# Antibody variants against ribosomal protein uL18

The target is large ribosomal subunit protein uL18 from the Microgenomates group: MKNKTLLKHSRRQKRVRAKILGKTELPRMTVYRSNKHVYVQVIDDKKSHTIASSSDVVVKGTKMTNIEKATKVGEDIAKKLQEKKIKQVVFDRSGYAYGGRVKALAEAARSAGIII

The starting Fv, with its heavy (HC) and light (LC) chains each numbered sequentially: VH: QVQLVQSGAEVKKPGASVKVSCKASGYTSTDYIIHWVRQAPGQGLEWMGRIIVVIDDTKYAPRLQDRVTMTRDTSTSTVYMELSSLRSEDTAVYYCARPVGIRGILYWGQGTTVTVSS VL: DVVMTQSPLSLPVTLGQPASISCKSSQSLNNPSGFIYLHWFQQRPGQSPRRLIYKASNRDSGVPDRFSGSGSGTDFTLKISRVEAEDVGVYYCMQISPQSATFGQGTRLEIK

Computed backbone of the complex, before any changes:
């Protein structure tokens, strides 16, 4: 009796774990930031391959705030994803709080049509 | 396909500095993150820090942050780790390593032996 | 700072018998999406570390079926169902995040 119950729970746990791993097949959008810059990668974790990336390193203009630069990066990565026919990603904020440049980037990608 | 090739072994005196290079070859993008990991003889692996090459962003292990500097030269696809004020305890093999996604560290350099002796 | 603690640190095993290595983290390794960034590495004498298991339970290419990983949150286990002579070496758990990486102390597996 107890042995069958324990085996049933073990099989159920394996099924739940398999479902979670299936969600890891979506591309993962990972954001990084420094004091001056923001960088985003979209990674196919299954193939260990970077699908697209963007940064504000090439965004020139002394009149843009860091938030505006992050918005441009979000729009740029969304465009690159759309060119590759990718509609949805899992967002990884890399331990940063969801706010400031991290939020601006993610919201810009959403506004451009990426399901996050 | 991707190789991380490190500079050769070094022998240093206490108080000196060492600068180890790590060149990515067979890889055409600067979109990568390099970690540095060391291993003293008979000891485990110790994370030293990482550099995000595109944005030149570094994070260092708290125990080493006052003595370690990581830099890059994007024109040669090379990153550097410099450790100053060397002590005998810094004798170790130093590895550069590149993670890819959530699969952890996929590529390791061959290691660079640094010996600190008087 | 994430601290990774392995046990045992020394693991003598009779050839053909199972082995089990525990790894505990000071913080949950689940990300907001429910994914786990815990990995296992093998280091044979004189060699660079080699990845065995990624994301707690996924065997890397070329890793024999006798290796398996399990666990979530703060508690993880690496198992070898039947130890072979080639399995001698040191096993490390590792967490990696965009901010840092840390290793367990290592578990030295030896044939007794």

All structures and binding effects here are computed rather than measured.

## Step 1: HC Ile52Met and LC Ser33Met

HC Ile52 rests against target Tyr32 and Tyr39, while LC Ser33 grazes target Val90 and Phe91. With methionine at both positions, predicted affinity decreases sharply, and the starting design remains the current lead. No reliable binding mode emerges, so crowding by the longer side chains is only a possibility.

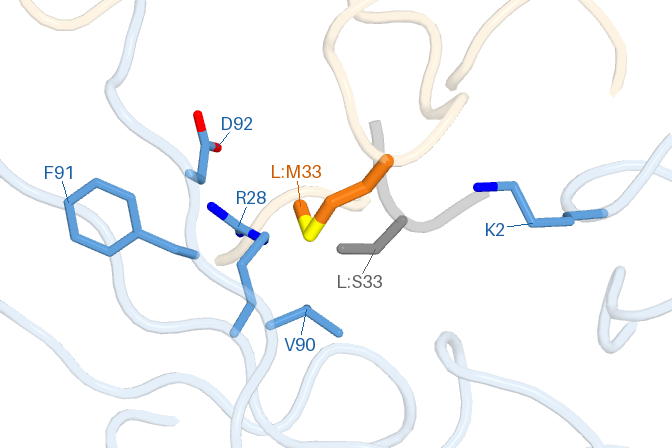
LC Ser33Met near target Val90, Phe91 and Asp92, with the old side chain gray, the new one orange and target residues blue. Each close-up shows one of several predicted models, with close polar atoms joined by dashes; a bond that most other predictions lack is treated as absent in the text.

## Step 2: HC Arg103Gln and LC Gln99Gly

HC Arg103 hydrogen-bonds to the backbone of target Asp45 and Lys46, and LC Gln99 to target Tyr96 and the Ser94 backbone. The variant is predicted to bind far more tightly and becomes the current lead.

The antibody shifts: HC Arg50 gains a hydrogen bond to target Tyr32, HC Ile33 moves from target Tyr32 to Tyr39, and HC Ile55 trades target Arg33 and Tyr39 for Val57. HC Gln103 only brushes the target and LC Gly99 makes no lasting contact, so the benefit probably comes from the repositioning.

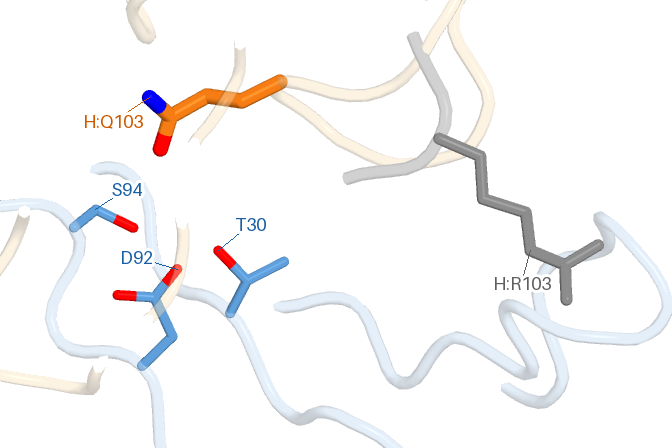
HC Arg103Gln near target Thr30, Asp92 and Ser94, with the old binder overlaid on the new pose.

## Step 3: HC Ile55Met and HC Ile102Val

HC Ile55 contacts target Tyr32, His37 and Val57. HC Ile102 lies across target Thr30, Val31, Tyr32 and Tyr39, its backbone hydrogen-bonded to Gln41. The pair is computed to be strongly unfavorable. Methionine exchanges target Val57 for Tyr39, while valine keeps the backbone bond but packs only against target Tyr32. Reduced coverage of the target's strands may contribute.

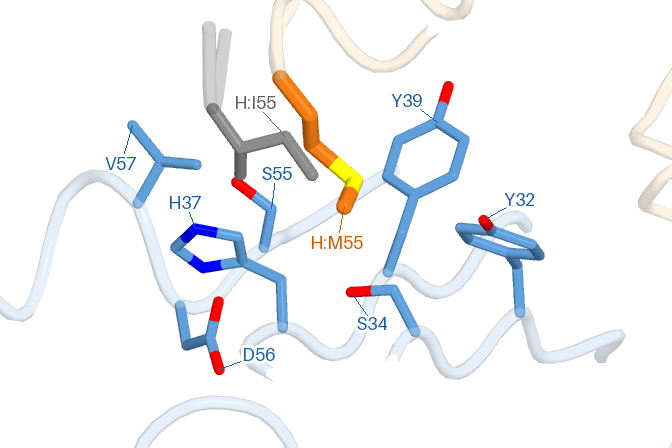
HC Ile55Met beside target Tyr32, His37, Tyr39 and Val57.

## Step 4: HC Ile102Phe and LC Tyr37Trp

HC Ile102 covers the target's strands, and LC Tyr37 packs against and hydrogen-bonds to target Arg28 and Asp92. This variant underperforms in silico by a wide margin. Phenylalanine retains the packing but loses the backbone bond to target Gln41, and tryptophan merely skims target Asp92. The added bulk seems to cost polar contacts at both sites.

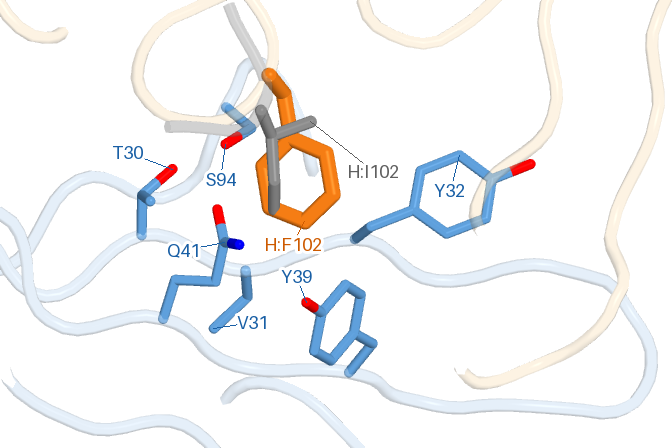
HC Ile102Phe among target Thr30, Tyr32, Tyr39 and Gln41.

## Step 5: HC Asp31Ile and LC Lys55Val

HC Asp31 hydrogen-bonds to target Tyr39, Gln41 and Thr50. LC Lys55 forms a salt bridge with target Asp45, though it also lies near the positive Arg28. The double mutant is predicted to bind much more weakly and cannot be placed with confidence. Neither new side chain can form hydrogen bonds or salt bridges, a plausible cause.

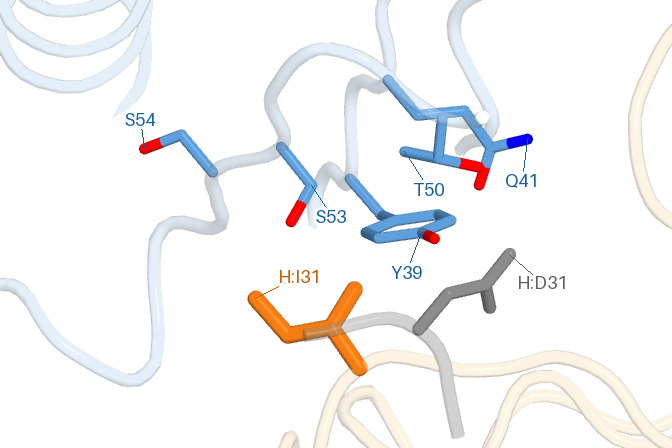
HC Asp31Ile with target Tyr39, Gln41, Thr50 and Ser53.

## Step 6: HC Ile33Leu and HC Ile102Val

Both isoleucines touch target Tyr39, with HC Ile102 also spanning target Thr30 through Tyr32. Predicted affinity decreases. Leucine only grazes target Tyr39 and Gln41, and valine keeps its backbone bond but packs against target Tyr39 alone. Valine again looks too short, although it is never tested by itself.

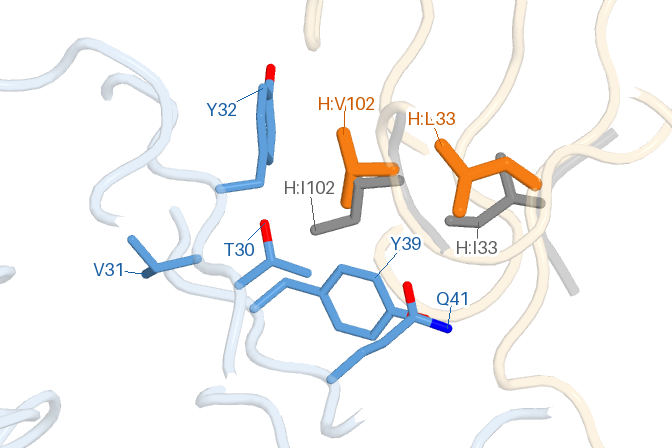
HC Ile102Val and HC Ile33Leu near target Thr30, Tyr32, Tyr39 and Gln41.

## Step 7: HC Ile55Gln and LC Lys55Trp

HC Ile55 sits against target Tyr32, His37 and Val57, while LC Lys55 pairs with target Asp45. Replacing them is computed to be unfavorable. Glutamine retains target His37 and bonds to the Val38 backbone, and tryptophan leans on target Arg28 and Asp45. These contacts apparently cannot offset losing the salt bridge and the hydrogen bond between LC Tyr37 and target Arg28.

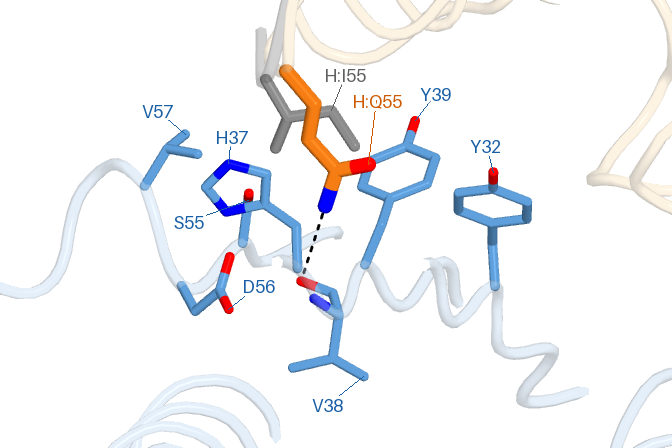
HC Ile55Gln beside target Tyr32, His37, Val38 and Val57.

## Step 8: HC Arg50Gln and LC Pro32Gly

HC Arg50 hydrogen-bonds to target Tyr32, and LC Pro32 rests on target Arg93. Predicted affinity is essentially unchanged, so the step 2 design remains the current lead. Glutamine loses the hydrogen bond, but the glycine backbone bonds to target Arg93, HC Asp57 to target Ser34 and HC Gln103 to target Arg28. Gains and losses may cancel.

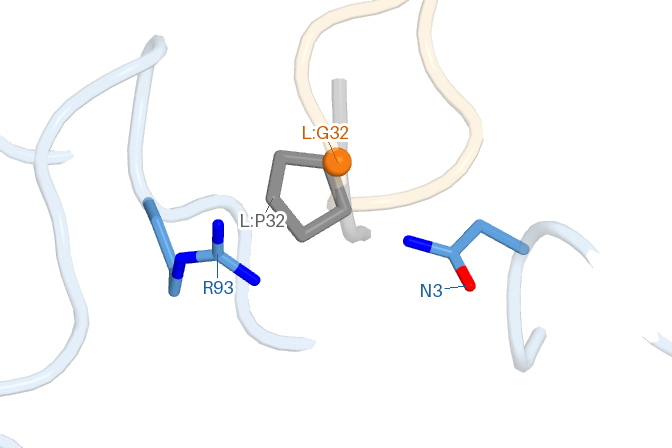
LC Pro32Gly near target Asn3 and Arg93, with the old binder overlaid on the new pose.

## Step 9: HC Ile33Glu and LC Asn31Arg

HC Ile33 contacts target Tyr39, and LC Asn31 hydrogen-bonds to target Asp92. The charged replacements underperform severely in silico, leaving no dependable pose. Burying glutamate beside an aromatic ring could be costly, and arginine may be too long for the asparagine's site despite its complementary charge.

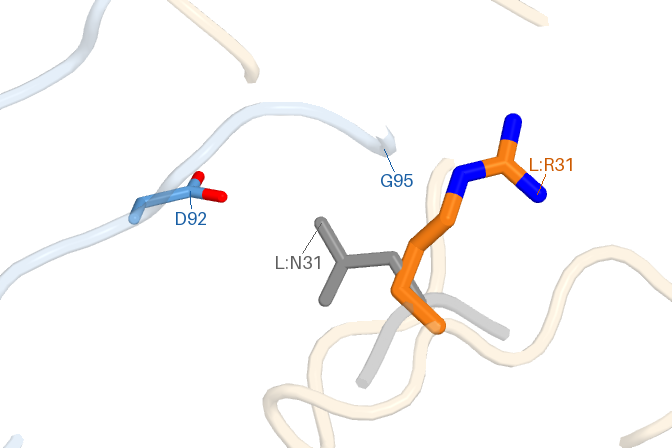
LC Asn31Arg with target Asp92 and Gly95.

## Step 10: LC Asn30Glu and LC Ala56Val

Neither LC Asn30 nor LC Ala56 touches the target consistently. The variant outperforms the current lead in silico, and both mutations are carried forward. The new residues also lack steady contact, but HC Gln103 now hydrogen-bonds to target Arg28 and Thr30. An indirect effect is possible, though the contacts do not reveal how it would arise.

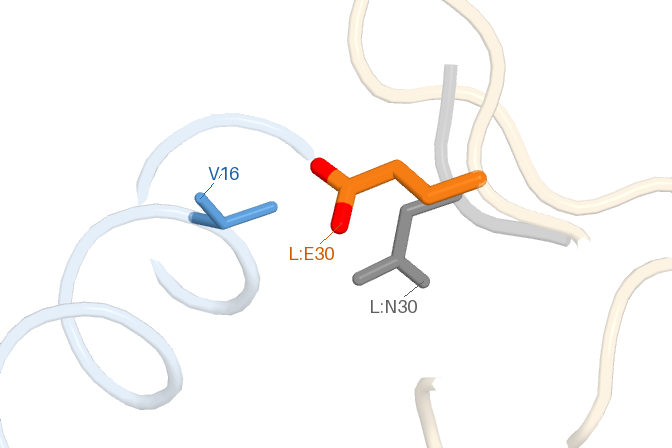
LC Asn30Glu and target Val16, with the old binder overlaid on the new pose.

## Step 11: HC Ile102Leu and HC Gly104Asp

In the current lead, HC Ile102 packs only against target Tyr32 and bonds through its backbone to Gln41, while HC Gly104 has no stable partner. Predicted affinity increases, making this variant the current lead.

Leucine keeps the backbone bond and spreads across target Thr30, Val31, Tyr32, Tyr39 and Gln41, and the HC Val100 backbone gains a bond to target Thr50. The aspartate lies near target Asp45, a potential repulsion. Leucine, branching farther from the backbone, may fit the strands better, but the two mutations' effects cannot be separated.

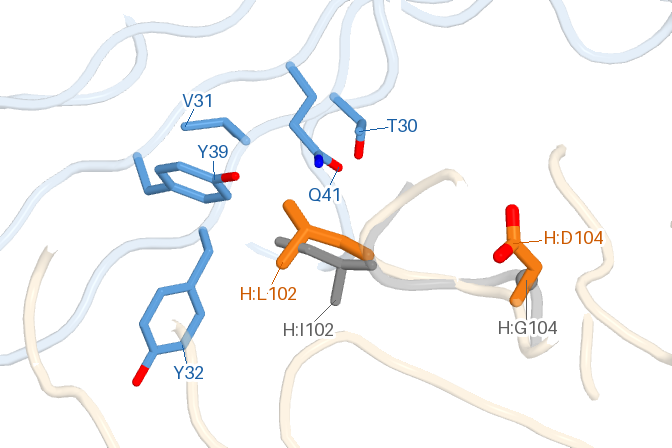
HC Ile102Leu and HC Gly104Asp with target Thr30, Val31, Tyr32, Tyr39 and Gln41.

## Step 12: HC Ile33Leu and LC Gly34Pro

HC Ile33 now only brushes target Tyr39 and Gln41, as LC Gly34 does target Ile20. The pair is computed to be about neutral and is not retained. Leucine stays equally peripheral, and proline reaches target Val90. LC Ser33 replaces LC Asn31 in bonding to target Asp92 but releases the Arg93 backbone, suggesting a roughly even exchange overall.

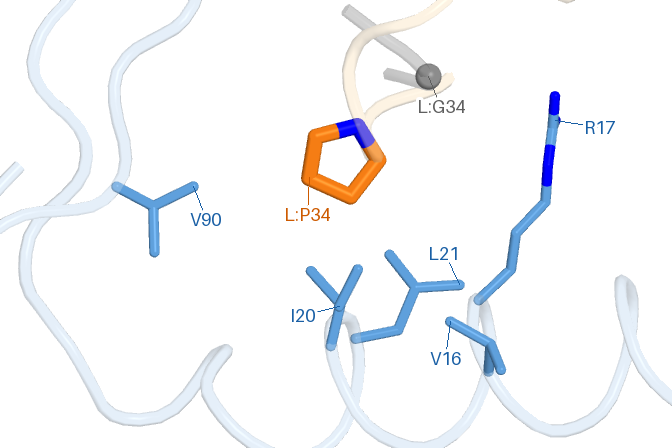
LC Gly34Pro near target Val16, Ile20 and Val90.

## Step 13: HC Asp31Asn and LC Ser33Asp

HC Asp31 hydrogen-bonds to target Tyr39 and Ser53. LC Ser33 touches target Asp92 and bonds to the Arg93 backbone. The variant is predicted to bind more weakly. Those bonds survive, and LC Asp33 adds a salt bridge to target Arg93, but it also sits close to the negative Asp92. That repulsion, with the lost packing of LC Pro32, may outweigh the bridge.

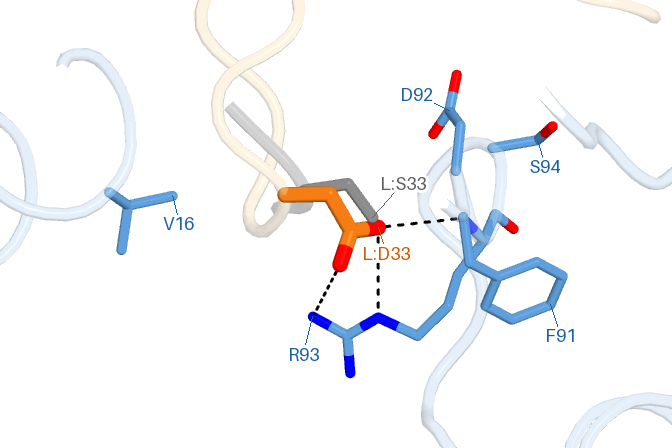
LC Ser33Asp beside target Phe91, Asp92 and Arg93.

## Step 14: HC Asp31Trp and HC Asp57Tyr

HC Asp31 bonds to target Tyr39 and Ser53, and HC Asp57 to target Tyr32. Aromatic replacements bring a large decrease in predicted affinity. Tryptophan covers target Tyr39, Ser53 through Ser55 and Val58, and tyrosine meets target Tyr32 and Ser34. Both positions lose their hydrogen bonds, and HC Gln103 loses its bond to target Arg28, so broader packing appears a poor substitute.

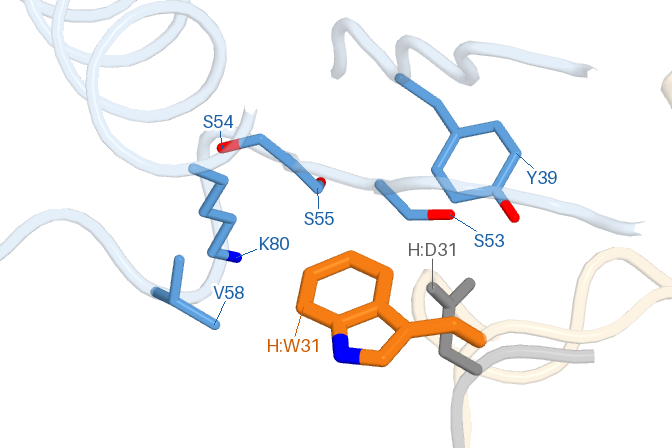
HC Asp31Trp among target Tyr39, Ser53, Ser55 and Val58.

## Step 15: HC Ile55Arg and LC Tyr37Asp

HC Ile55 lies against target Tyr32 and His37, while LC Tyr37 bridges target Arg28 and Asp92. The combination is computed to be highly unfavorable, and its binding mode is uncertain. Arginine presumably suits the aromatic patch poorly, while aspartate lacks tyrosine's reach and could repel target Asp92.

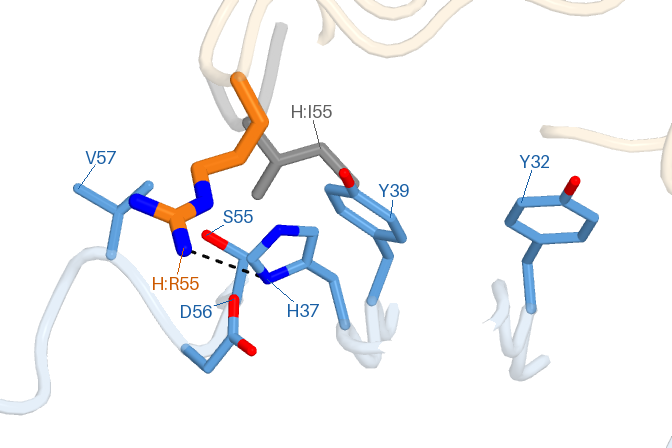
HC Ile55Arg near target Tyr32, His37 and Tyr39.

## Step 16: HC Ile33Val and HC Gly101Leu

HC Ile33 lightly touches target Tyr39 and Gln41, and HC Gly101 skims target Gln41 and Ile43. The variant is predicted to bind far more weakly. Valine remains marginal, while the new leucine packs against target Thr30, Gln41 and Ile43. It may displace its neighbors, since HC Leu102 loses target Thr30 and Tyr39, and HC Gln103 its bond to target Arg28.

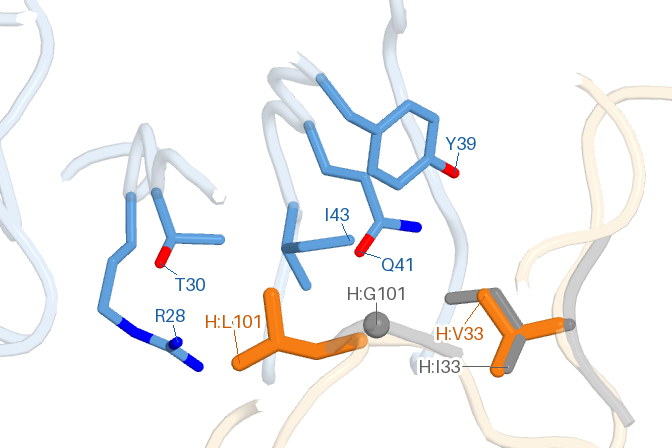
HC Gly101Leu and HC Ile33Val with target Thr30, Tyr39, Gln41 and Ile43.

## The final design

The step 11 design ranks best and is predicted to bind far more tightly than the start. It carries HC Ile102Leu, Arg103Gln and Gly104Asp, together with LC Asn30Glu, Ala56Val and Gln99Gly.

Its sequence is: VH: QVQLVQSGAEVKKPGASVKVSCKASGYTSTDYIIHWVRQAPGQGLEWMGRIIVVIDDTKYAPRLQDRVTMTRDTSTSTVYMELSSLRSEDTAVYYCARPVGLQDILYWGQGTTVTVSS VL: DVVMTQSPLSLPVTLGQPASISCKSSQSLENPSGFIYLHWFQQRPGQSPRRLIYKVSNRDSGVPDRFSGSGSGTDFTLKISRVEAEDVGVYYCMQISPGSATFGQGTRLEIK

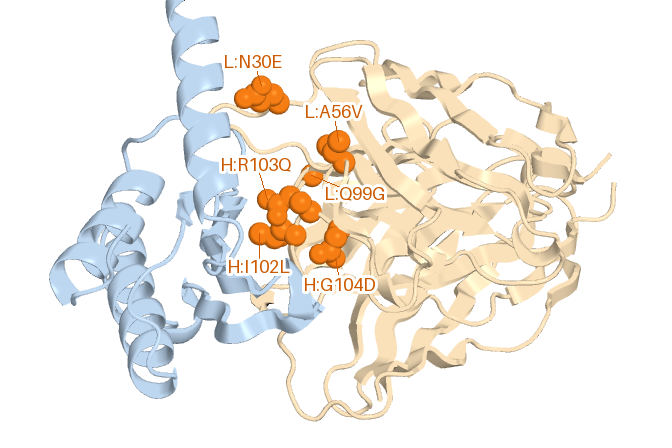
The final complex, with the target pale blue, the binder pale orange and side chains that differ from the start as orange spheres.

## What this target wants from a binder

Because the mutations come in pairs, preferences at single positions are inferences. The predictions favor medium-sized aliphatic side chains around target Tyr32 and Tyr39: leucine at HC 102, isoleucine at HC 52 and HC 55, and the unvaried HC Val54. Glycine at HC 101 appears to leave room for this packing, and HC Gln103 with LC Gly99 accompanies the preferred pose.

Around that center, the predictions favor well-matched polar groups. HC Asp31 bonds to target Tyr39 and Ser53, HC Asp57 to target Tyr32, and the HC 102 backbone to target Gln41. LC Tyr37 spans target Arg28 and Asp92, small neutral residues at LC 31 and LC 33 meet target Asp92, and LC Lys55 pairs with target Asp45.

The predictions disfavor valine or phenylalanine at HC 102, bulk at HC 101, new charges at HC 33, at HC 55 or beside target Asp92, and trading hydrogen bonds or the salt bridge for more hydrophobic surface.